A protein surface made largely of loops poses an awkward chemical problem. When charged side chains, flexible glycines and a few greasy groups lie side by side, a binder has to shield the greasy parts from water while leaving the polar ones either solvated or paired. The site considered here is such a surface, on a GIY-YIG domain-containing protein from Strongyloidea, and the binder is a nanobody of 113 residues. All the structures and outcomes that follow are model predictions, with no experiment behind them.

The target sequence, which may be one domain of the protein: MTMTIYEIECLACHAQYTGETGRPLSVRVNEHIASKKRESLITPLGKHRKEDHGGFDFKVKCTILAYETQTSARKALEAFWISKRNPRMNGRNEHLAITSDLMPFLSLCEL

The starting nanobody: QVQLQESGGGLVQAGGSLRLSCAASGNTDDIDKMGWYRQAPGKEREFVAAIEEGGSPNYADSVKGRFTISRDNAKNTVYLQMNSLKPEDTAVYYCASDYLSYWGQGTQVTVSS

Predicted structure:
């Protein structure tokens, strides 16, 4: 289960986070869970726990959305899923970064 | 297992006050955080207020300054004092503890204009 685009869903409020990883998904999910337990304000689940649940812990469900071995294509596919799902746990900078990742294609079209 | 029982809901005019209570029973030895969520018709449950065993409170922005959470650790009971109530506060209020796997039955709060 490497090279995935995945979705984590908060089972308390159904907020979603979309991410990608080239590593085993189980390793990445364990990192998310650890950051949630720490209430890290710089990670999606830690921030969600603090800001949206007042520090109450919550259970999550993880779903594989897609598989893609090429890193640039996988990041583009992640951007597509973020645009499609508008996940509440993805930060404003993550939405902006995805838009920036797509800007080179727009510039090429206008050359 | 932990059981949560809410009480104190009702009908009140805008600008009025209510006090909700939630008593916890069962395996309460490890309860650190208790608090309140609410759910209006057609919406997801949303966080309202929480209080830790040490008495540190936390509030949603929409209720800050109007709601006060307090706790009696000896009784395993939390209270939500709701002042300056608005029609948008109308919801079923649920008590929650540490993990959001344990919910009370809910108590209806209706704020009329």
């Amino acid at each position: 289960m490497t090279m995935t685009i995945y979705e984590i869903e908060c089972l308390a409020c159904h907020a979603q986070y979309t991410g990608e990883t080239g590593r085993p998904l189980s390793v990445r999910v364990n990192e998310h869970i650890a950051s949630k337990k720490r209430e890290s304000l710089i990670t999606p689940l830690g921030k969600h726990r603090k800001e949206d649940h007042g520090g109450f812990d919550f259970k999550v469900k993880c779903t594989i959305l897609a598989y893609e071995t090429q890193t640039s294509a996988r990041k583009a596919l992640e951007a597509f899923w973020i645009s499609k799902r508008n996940p509440r746990m993805n930060g404003r900078n993550e939405h902006l970064a995805i838009t920036s990742d797509l800007m080179p294609f727009l510039s090429l079209c206008e050359l | 297992q932990v059981q949560l029982q809410e009480s104190g809901g009702g009908l009140v005019q805008a600008g009025g006050s209510l006090r909700l209570s939630c008593a916890a029973s069962g395996n309460t030895d490890d309860i650190d955080k208790m608090g309140w969520y609410r759910q209006a018709p057609g919406k997801e449950r949303e966080f309202v207020a929480a209080i830790e065993e040490g008495g540190s409170p936390n509030y949603a922005d929409s209720v800050k300054g109007r709601f006060t959470i307090s706790r009696d650790n000896a009784k395993n009971t939390v209270y939500l004092q709701m002042n300056s109530l608005k029609p948008e506060d109308t919801a079923v209020y649920y008590c929650a503890s540490d993990y959001l796997s344990y919910w009370g039955q809910g108590t209806q709060v209706t704020v009329s204009s």

Residues are numbered sequentially along each chain, with no antibody numbering scheme. Each variant is made from the incumbent, the best design so far, and compared with it. The first incumbent is the starting nanobody, which the model cannot place on the target with confidence.

Once the replacement K33Y is made in the binder's CDR1, the predicted interaction with the target is undermined. A flexible, positive side chain gives way to an aromatic ring, but neither version docks reliably, so no contact explains the loss. K33 stays.

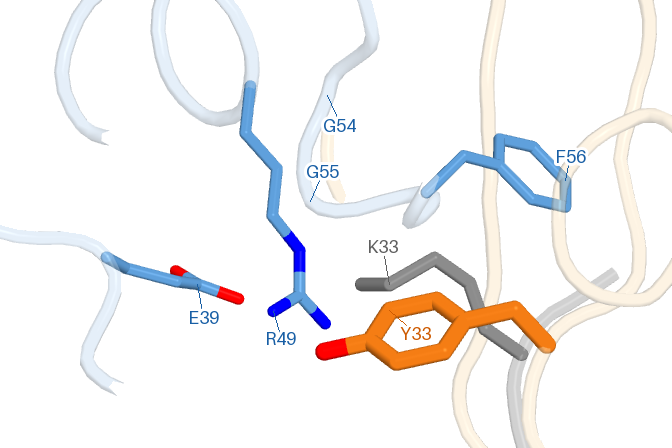
Binder replacement K33Y, with the old side chain in gray, the new one in orange, and target residues E39, R49, G54, G55 and F56 in blue. These views use one predicted model apiece and draw its polar contacts as dashes; the discussion ignores those that don't recur across predictions.

Swapping in S97P and Y99T, both in CDR3, is predicted to leave the nanobody a weaker binder. Proline restricts the backbone and threonine is much smaller than tyrosine, so either might reshape the loop. The pose remains uncertain, and the pair is dropped.

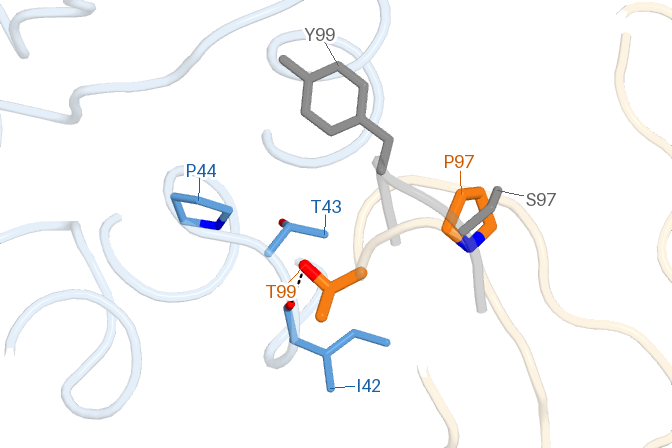
S97P and Y99T near target I42, T43 and P44, with the old binder laid onto the new pose.

What G35S in CDR1 does to modelled binding is reduce it. Serine adds a small polar side chain where there was none. Without a trustworthy pose the cause stays open, and the incumbent keeps its glycine.

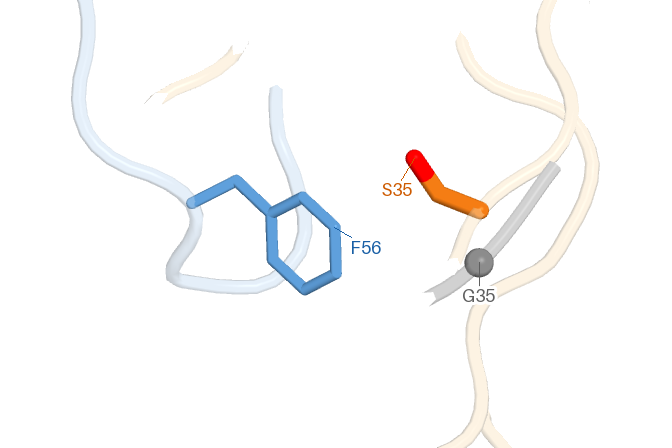
G35S, shown with target F56.

Predicted binding by the CDR3 variant carrying A96M and L100Y trails that of the incumbent. Both replacements add bulk, yet the nanobody still finds no convincing position on the target. Neither is kept.

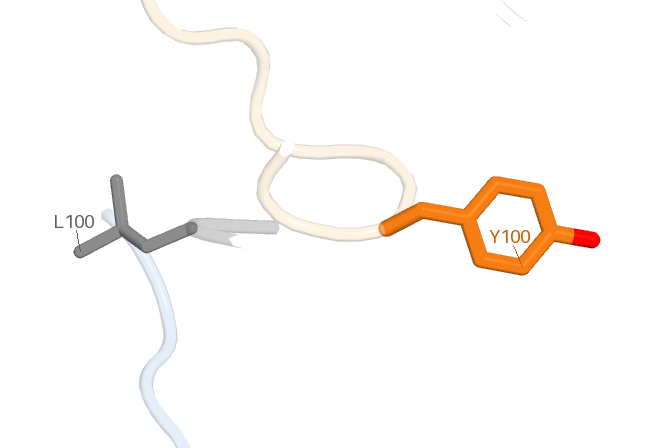
L100Y, with the old binder laid onto the new pose and no target residue near enough to draw.

Given G35F in CDR1, the model expects diminished binding, again with no dependable pose. A small polar group and a large ring have now both lost to glycine. Perhaps this position has little room for a side chain, though there are no contacts to confirm it.

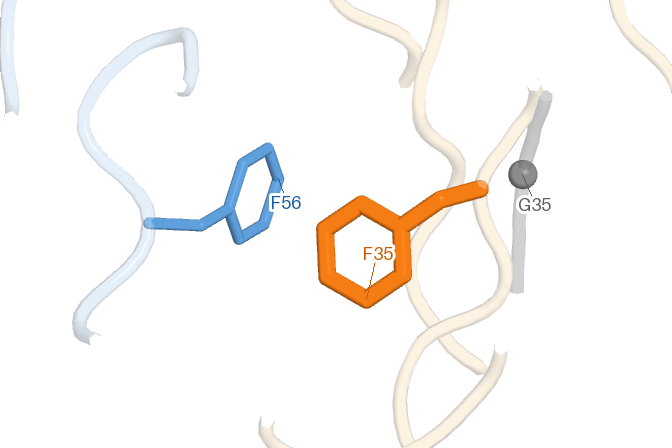
G35F beside target F56, with the old binder laid onto the new pose.

With L100I and S101D made in CDR3, the computed interaction weakens. One moves a hydrophobic branch closer to the backbone and the other adds a negative charge. The docking is too uncertain to separate their effects, and the starting design remains the incumbent.

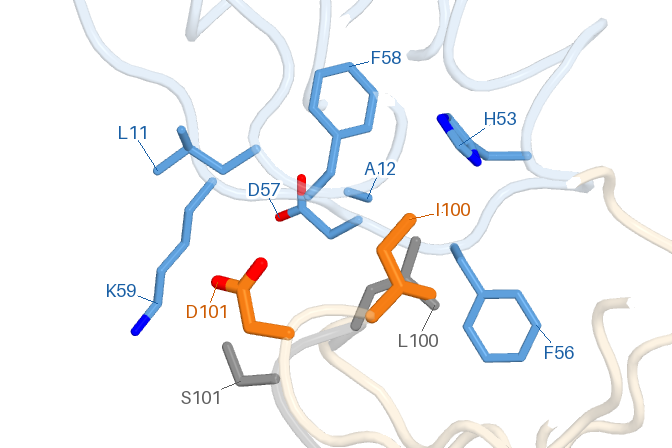
L100I and S101D with target L11, A12, H53 and F56 through K59.

Swapping in Y99N, also in CDR3, makes the nanobody a stronger binder in the prediction. Where the tyrosine version has no settled position, this one does, with binder N99 resting against target D57. Binder L100 lies on target F56, while binder K33 touches target G55 and F56 and hydrogen bonds to the backbone of target G54. The smaller, polar asparagine may let the loop approach in a way the tyrosine does not. This variant becomes the incumbent.

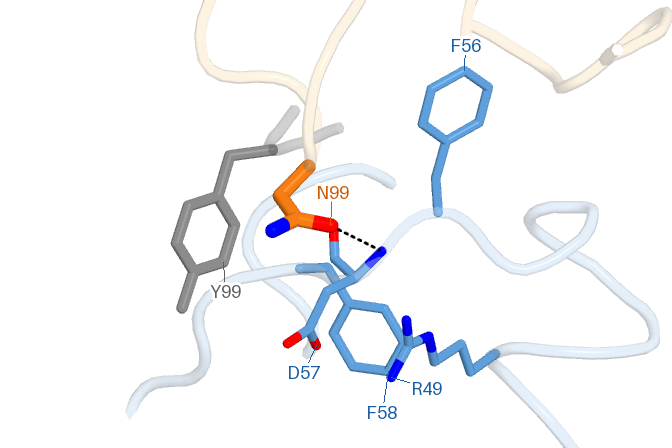
Y99N with target R49, F56, D57 and F58.

The effect of K33F in CDR1 together with N99K in CDR3 is to reduce predicted binding sharply. The pair removes both the lysine that bonds to target G54 and the asparagine that meets target D57, and the model can no longer place the nanobody reliably. Either replacement could be responsible, so the result is no verdict on one alone. The incumbent stands.

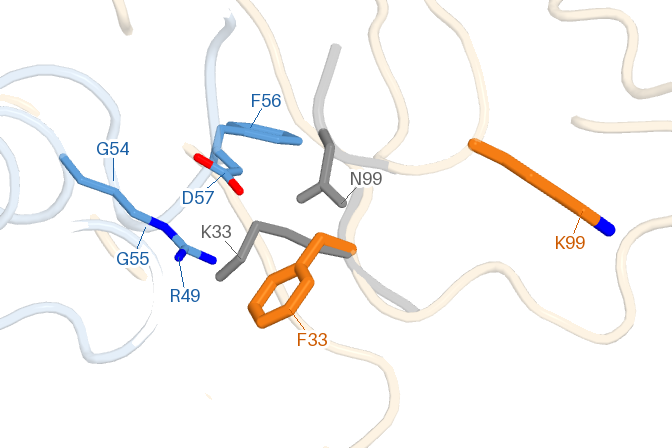
K33F and N99K laid onto the earlier design's pose, with target R49 and G54 through D57.

Modelled binding by the CDR3 variant with D98E and L100G surpasses that of the incumbent. Binder D98 only grazes target F56, whereas E98, longer by a methylene, forms a salt bridge with target R49 and lies against target F56 and D57. That also brings it near the like charge of D57. Binder G100 gives up the leucine's contact with F56 and makes no lasting one of its own.

Elsewhere, binder framework residue Y37 now meets target A12, and binder R45 hydrogen bonds to the backbone of target L11. Binder K33 loses its hold on target G54 and G55 and ends up near the positive R49. The salt bridge is a plausible source of the gain, but the two replacements arrive together, and both are carried forward.

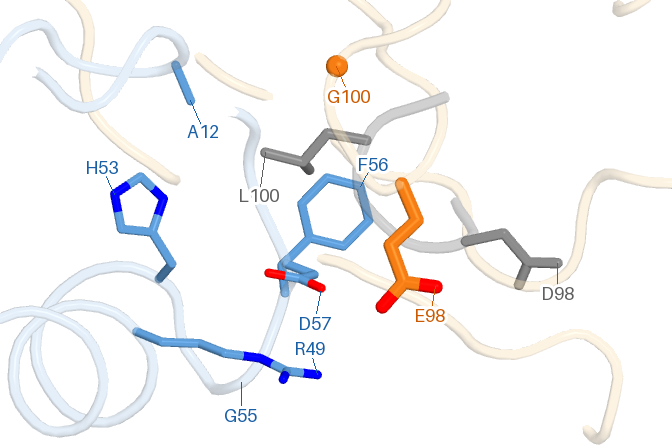
D98E and L100G with target A12, R49, H53, G55, F56 and D57.

Given S101F in CDR3, the model expects weaker binding. The serine just brushes target K59, and the phenylalanine sits against it. Binder E44 gains contact with target H14, binder A96 meets target F56, and binder E98 no longer has its charge close to target D57. These changes look helpful and do not explain the loss, a reminder that added contact need not mean a better design. The variant is set aside.

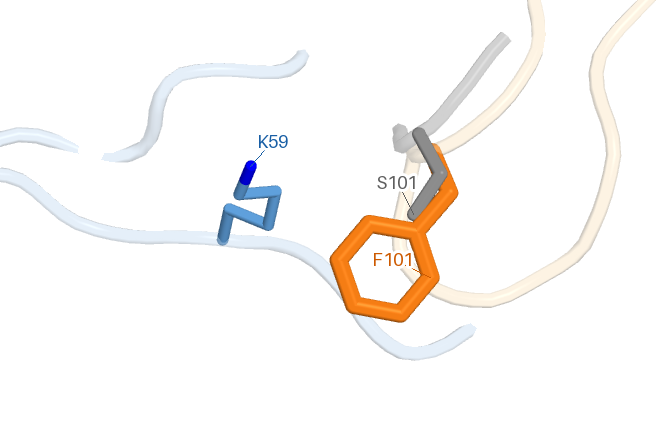
S101F beside target K59.

Once K33S is made in CDR1, the predicted interaction is much the same as in the incumbent. Serine keeps the contact with target F56 and removes the positive charge near target R49. Apparently that repulsion costs little, or relieving it is offset by losing the long side chain. With no clear gain, K33 stays.

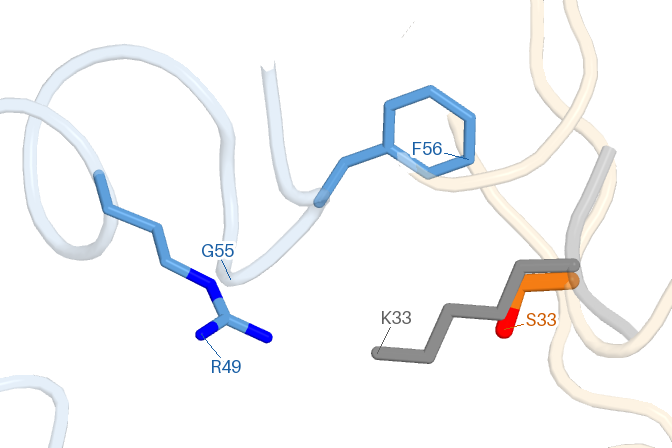
K33S with target R49, G55 and F56.

Swapping in A50L in CDR2 is expected to leave the nanobody about as good a binder. Alanine already touches target F56, and leucine extends that contact to target G54. There seems to be room for the larger group but little reward for filling it, so A50 is retained.

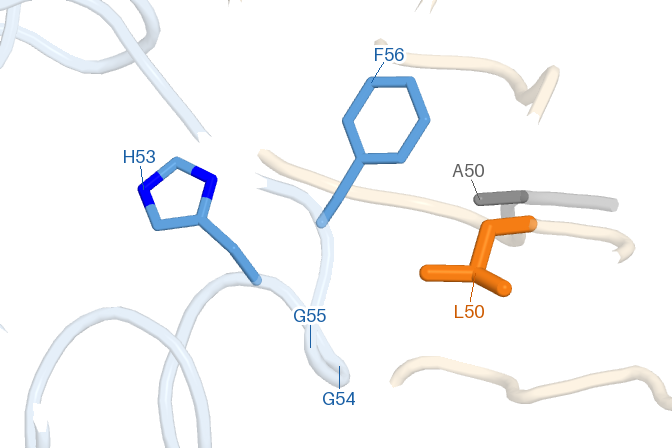
A50L with target H53, G54, G55 and F56.

What D29Y in CDR1 and S101F in CDR3 together do to computed binding is reduce it. Binder position 29 has no persistent contact with the target as either residue. F101 spreads across target D57, F58 and K59, and binder A96 reaches target F56, but binder N99 loses both its packing and its backbone-to-backbone hydrogen bond with D57. That trade may be unfavorable here, although S101F alone also falls short without losing that bond. The incumbent is unchanged.

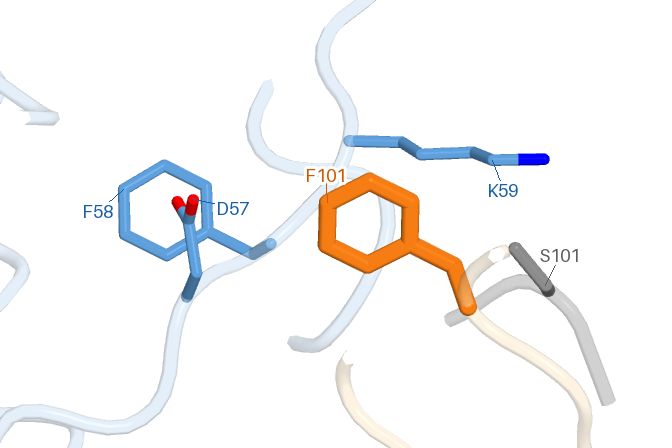
S101F with target D57, F58 and K59.

Predicted binding by the CDR3 variant E98R falls far behind that of the incumbent. The glutamate's salt bridge to target R49 is gone, and no reliable pose survives. Arginine would put a larger, positive group beside a positive partner, so this single replacement supports the idea that the charge pairing helps hold the nanobody in place. E98 stays.

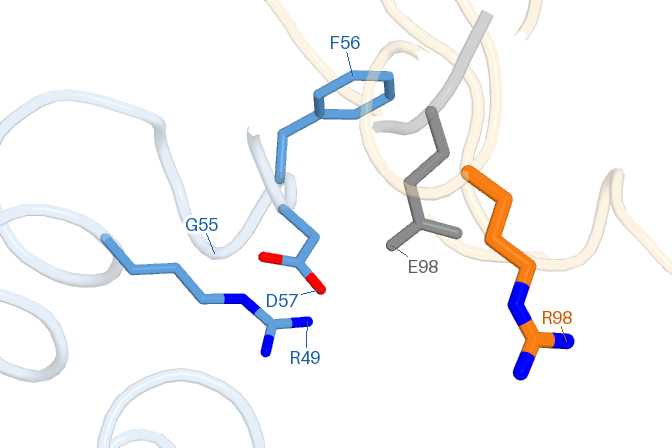
E98R with target R49, G55, F56 and D57.

Given G35L in CDR1 and A50I in CDR2, the model expects greatly diminished binding. In the incumbent, both small residues sit by target F56, the glycine skimming it and the alanine pressed against it. With both enlarged, the docking becomes uncertain, possibly because they fill the space the ring needs. The earlier losses at position 35 and the tolerance of leucine at 50 cast suspicion on G35L, but isoleucine branches differently and could contribute. Both are discarded.

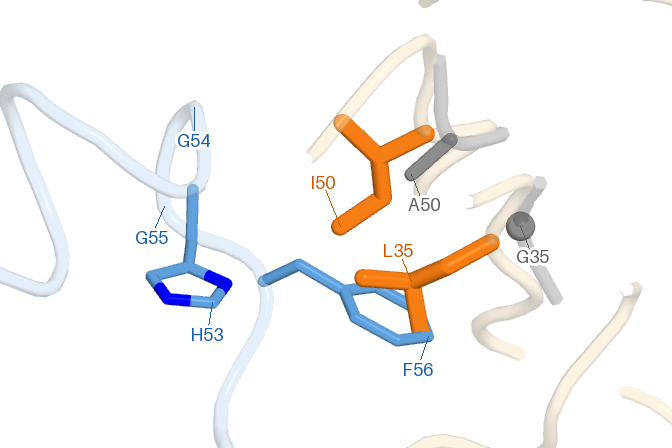
G35L and A50I laid onto the earlier design's pose, with target H53 through F56.

Once N99K and S101F are made together in CDR3, the predicted interaction is greatly strengthened. Where serine only brushes target K59, F101 lies along target D57, F58 and K59. K99 surrenders the asparagine's packing and backbone hydrogen bond with D57 and has no steady partner, but binder E98 now hydrogen bonds to the D57 backbone and sheds its close approach to that residue's charge. Binder A96 also meets target F56.

S101F alone loses against this same incumbent, so the lysine makes the difference when phenylalanine is present, apparently by an indirect route. It may let the loop rearrange so that E98 takes over the bond to D57, and its charge may ease the approach of two acidic residues. Whether N99K would help without F101 is untested. The pair joins the incumbent.

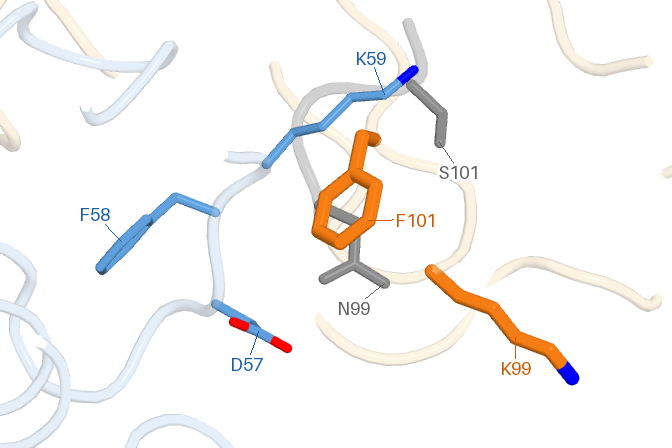
N99K and S101F with target D57, F58 and K59.

Swapping in E52D and S56N in the binder's CDR2 leaves a roughly equal binder, according to the model. Neither position holds a contact with the target before or after, and both replacements are chemically mild, which fits the lack of effect. They are not adopted.

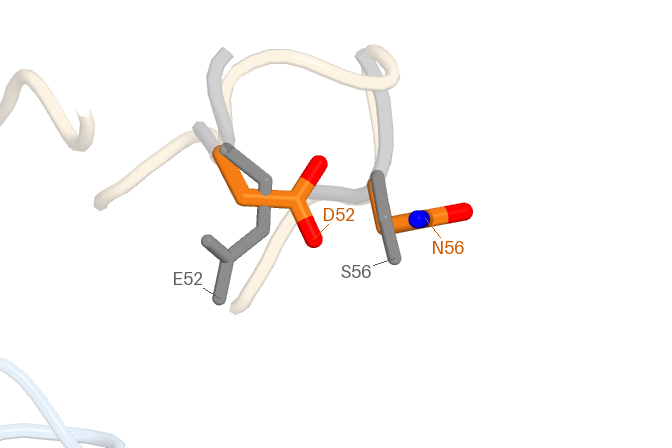
Binder replacements E52D and S56N, with no target residue close enough to draw.

The effect of M34R in CDR1 with F101E in CDR3 is to cut predicted binding steeply. Binder position 34 only skims target F56 in either form. E101 still touches target K59 but loses the ring's contacts with target D57 and F58, and binder K33 loses a hydrogen bond to the backbone of target G55. Trading a broad ring for an acid near D57 is a plausible cause. However, the methionine at this position normally points into a nanobody's core, where arginine could do harm of its own. Neither is kept.

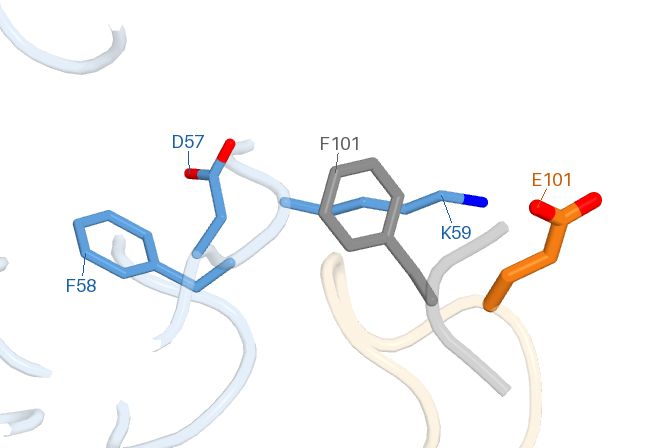
F101E with target D57, F58 and K59.

The best design overall is therefore the one that gains N99K and S101F together. It differs from the start by D98E, Y99K, L100G and S101F, all in CDR3, and it has a confidently modelled interface and far better predicted binding.

Its sequence: QVQLQESGGGLVQAGGSLRLSCAASGNTDDIDKMGWYRQAPGKEREFVAAIEEGGSPNYADSVKGRFTISRDNAKNTVYLQMNSLKPEDTAVYYCASEKGFYWGQGTQVTVSS

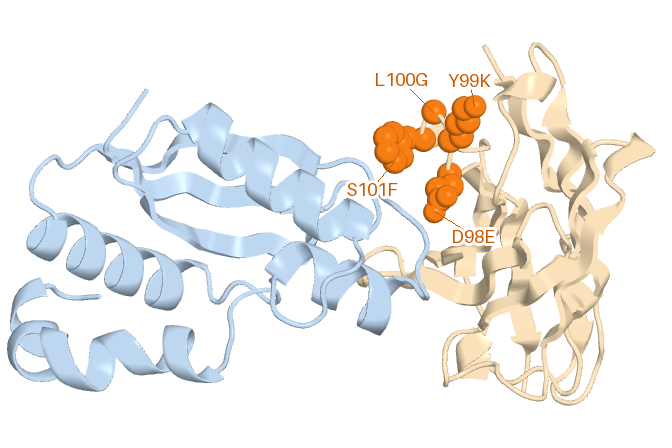
The final complex, with the target in pale blue, the binder in pale orange and the side chains that differ from the start as orange spheres.

What the predictions favor against this target is a binder that surrounds the ring of target F56. Binder K33, Y37, F47, A50, A96 and E98 all lie against it. The unaltered framework supplies much of the remaining interface: binder Y37 hydrogen bonds to target H53, binder F47 covers target H53 and G54, binder Y37 and W103 meet target A12, and binder E44 rests on target H14. Polar side chains pair with the target's loop backbone, binder R45 at L11 and A12, binder N58 at G54 and binder K33 at G55.

In CDR3, the model prefers a glutamate at 98, long enough to reach target R49, with glycine at 100 as its companion. It favors phenylalanine at 101 across target D57, F58 and K59, but among these variants only when lysine occupies 99. There is more freedom elsewhere in the binder, where serine at 33, leucine at 50 and mild changes at 52 and 56 make little difference in the designs that test them.

The predictions argue against a positive residue at binder position 98, against adding a side chain at 35, and against combining an acid at 101 with arginine at 34. They also favor choosing neighboring CDR3 residues together, since the same ring at 101 can lower or raise expected binding depending on what sits at 99.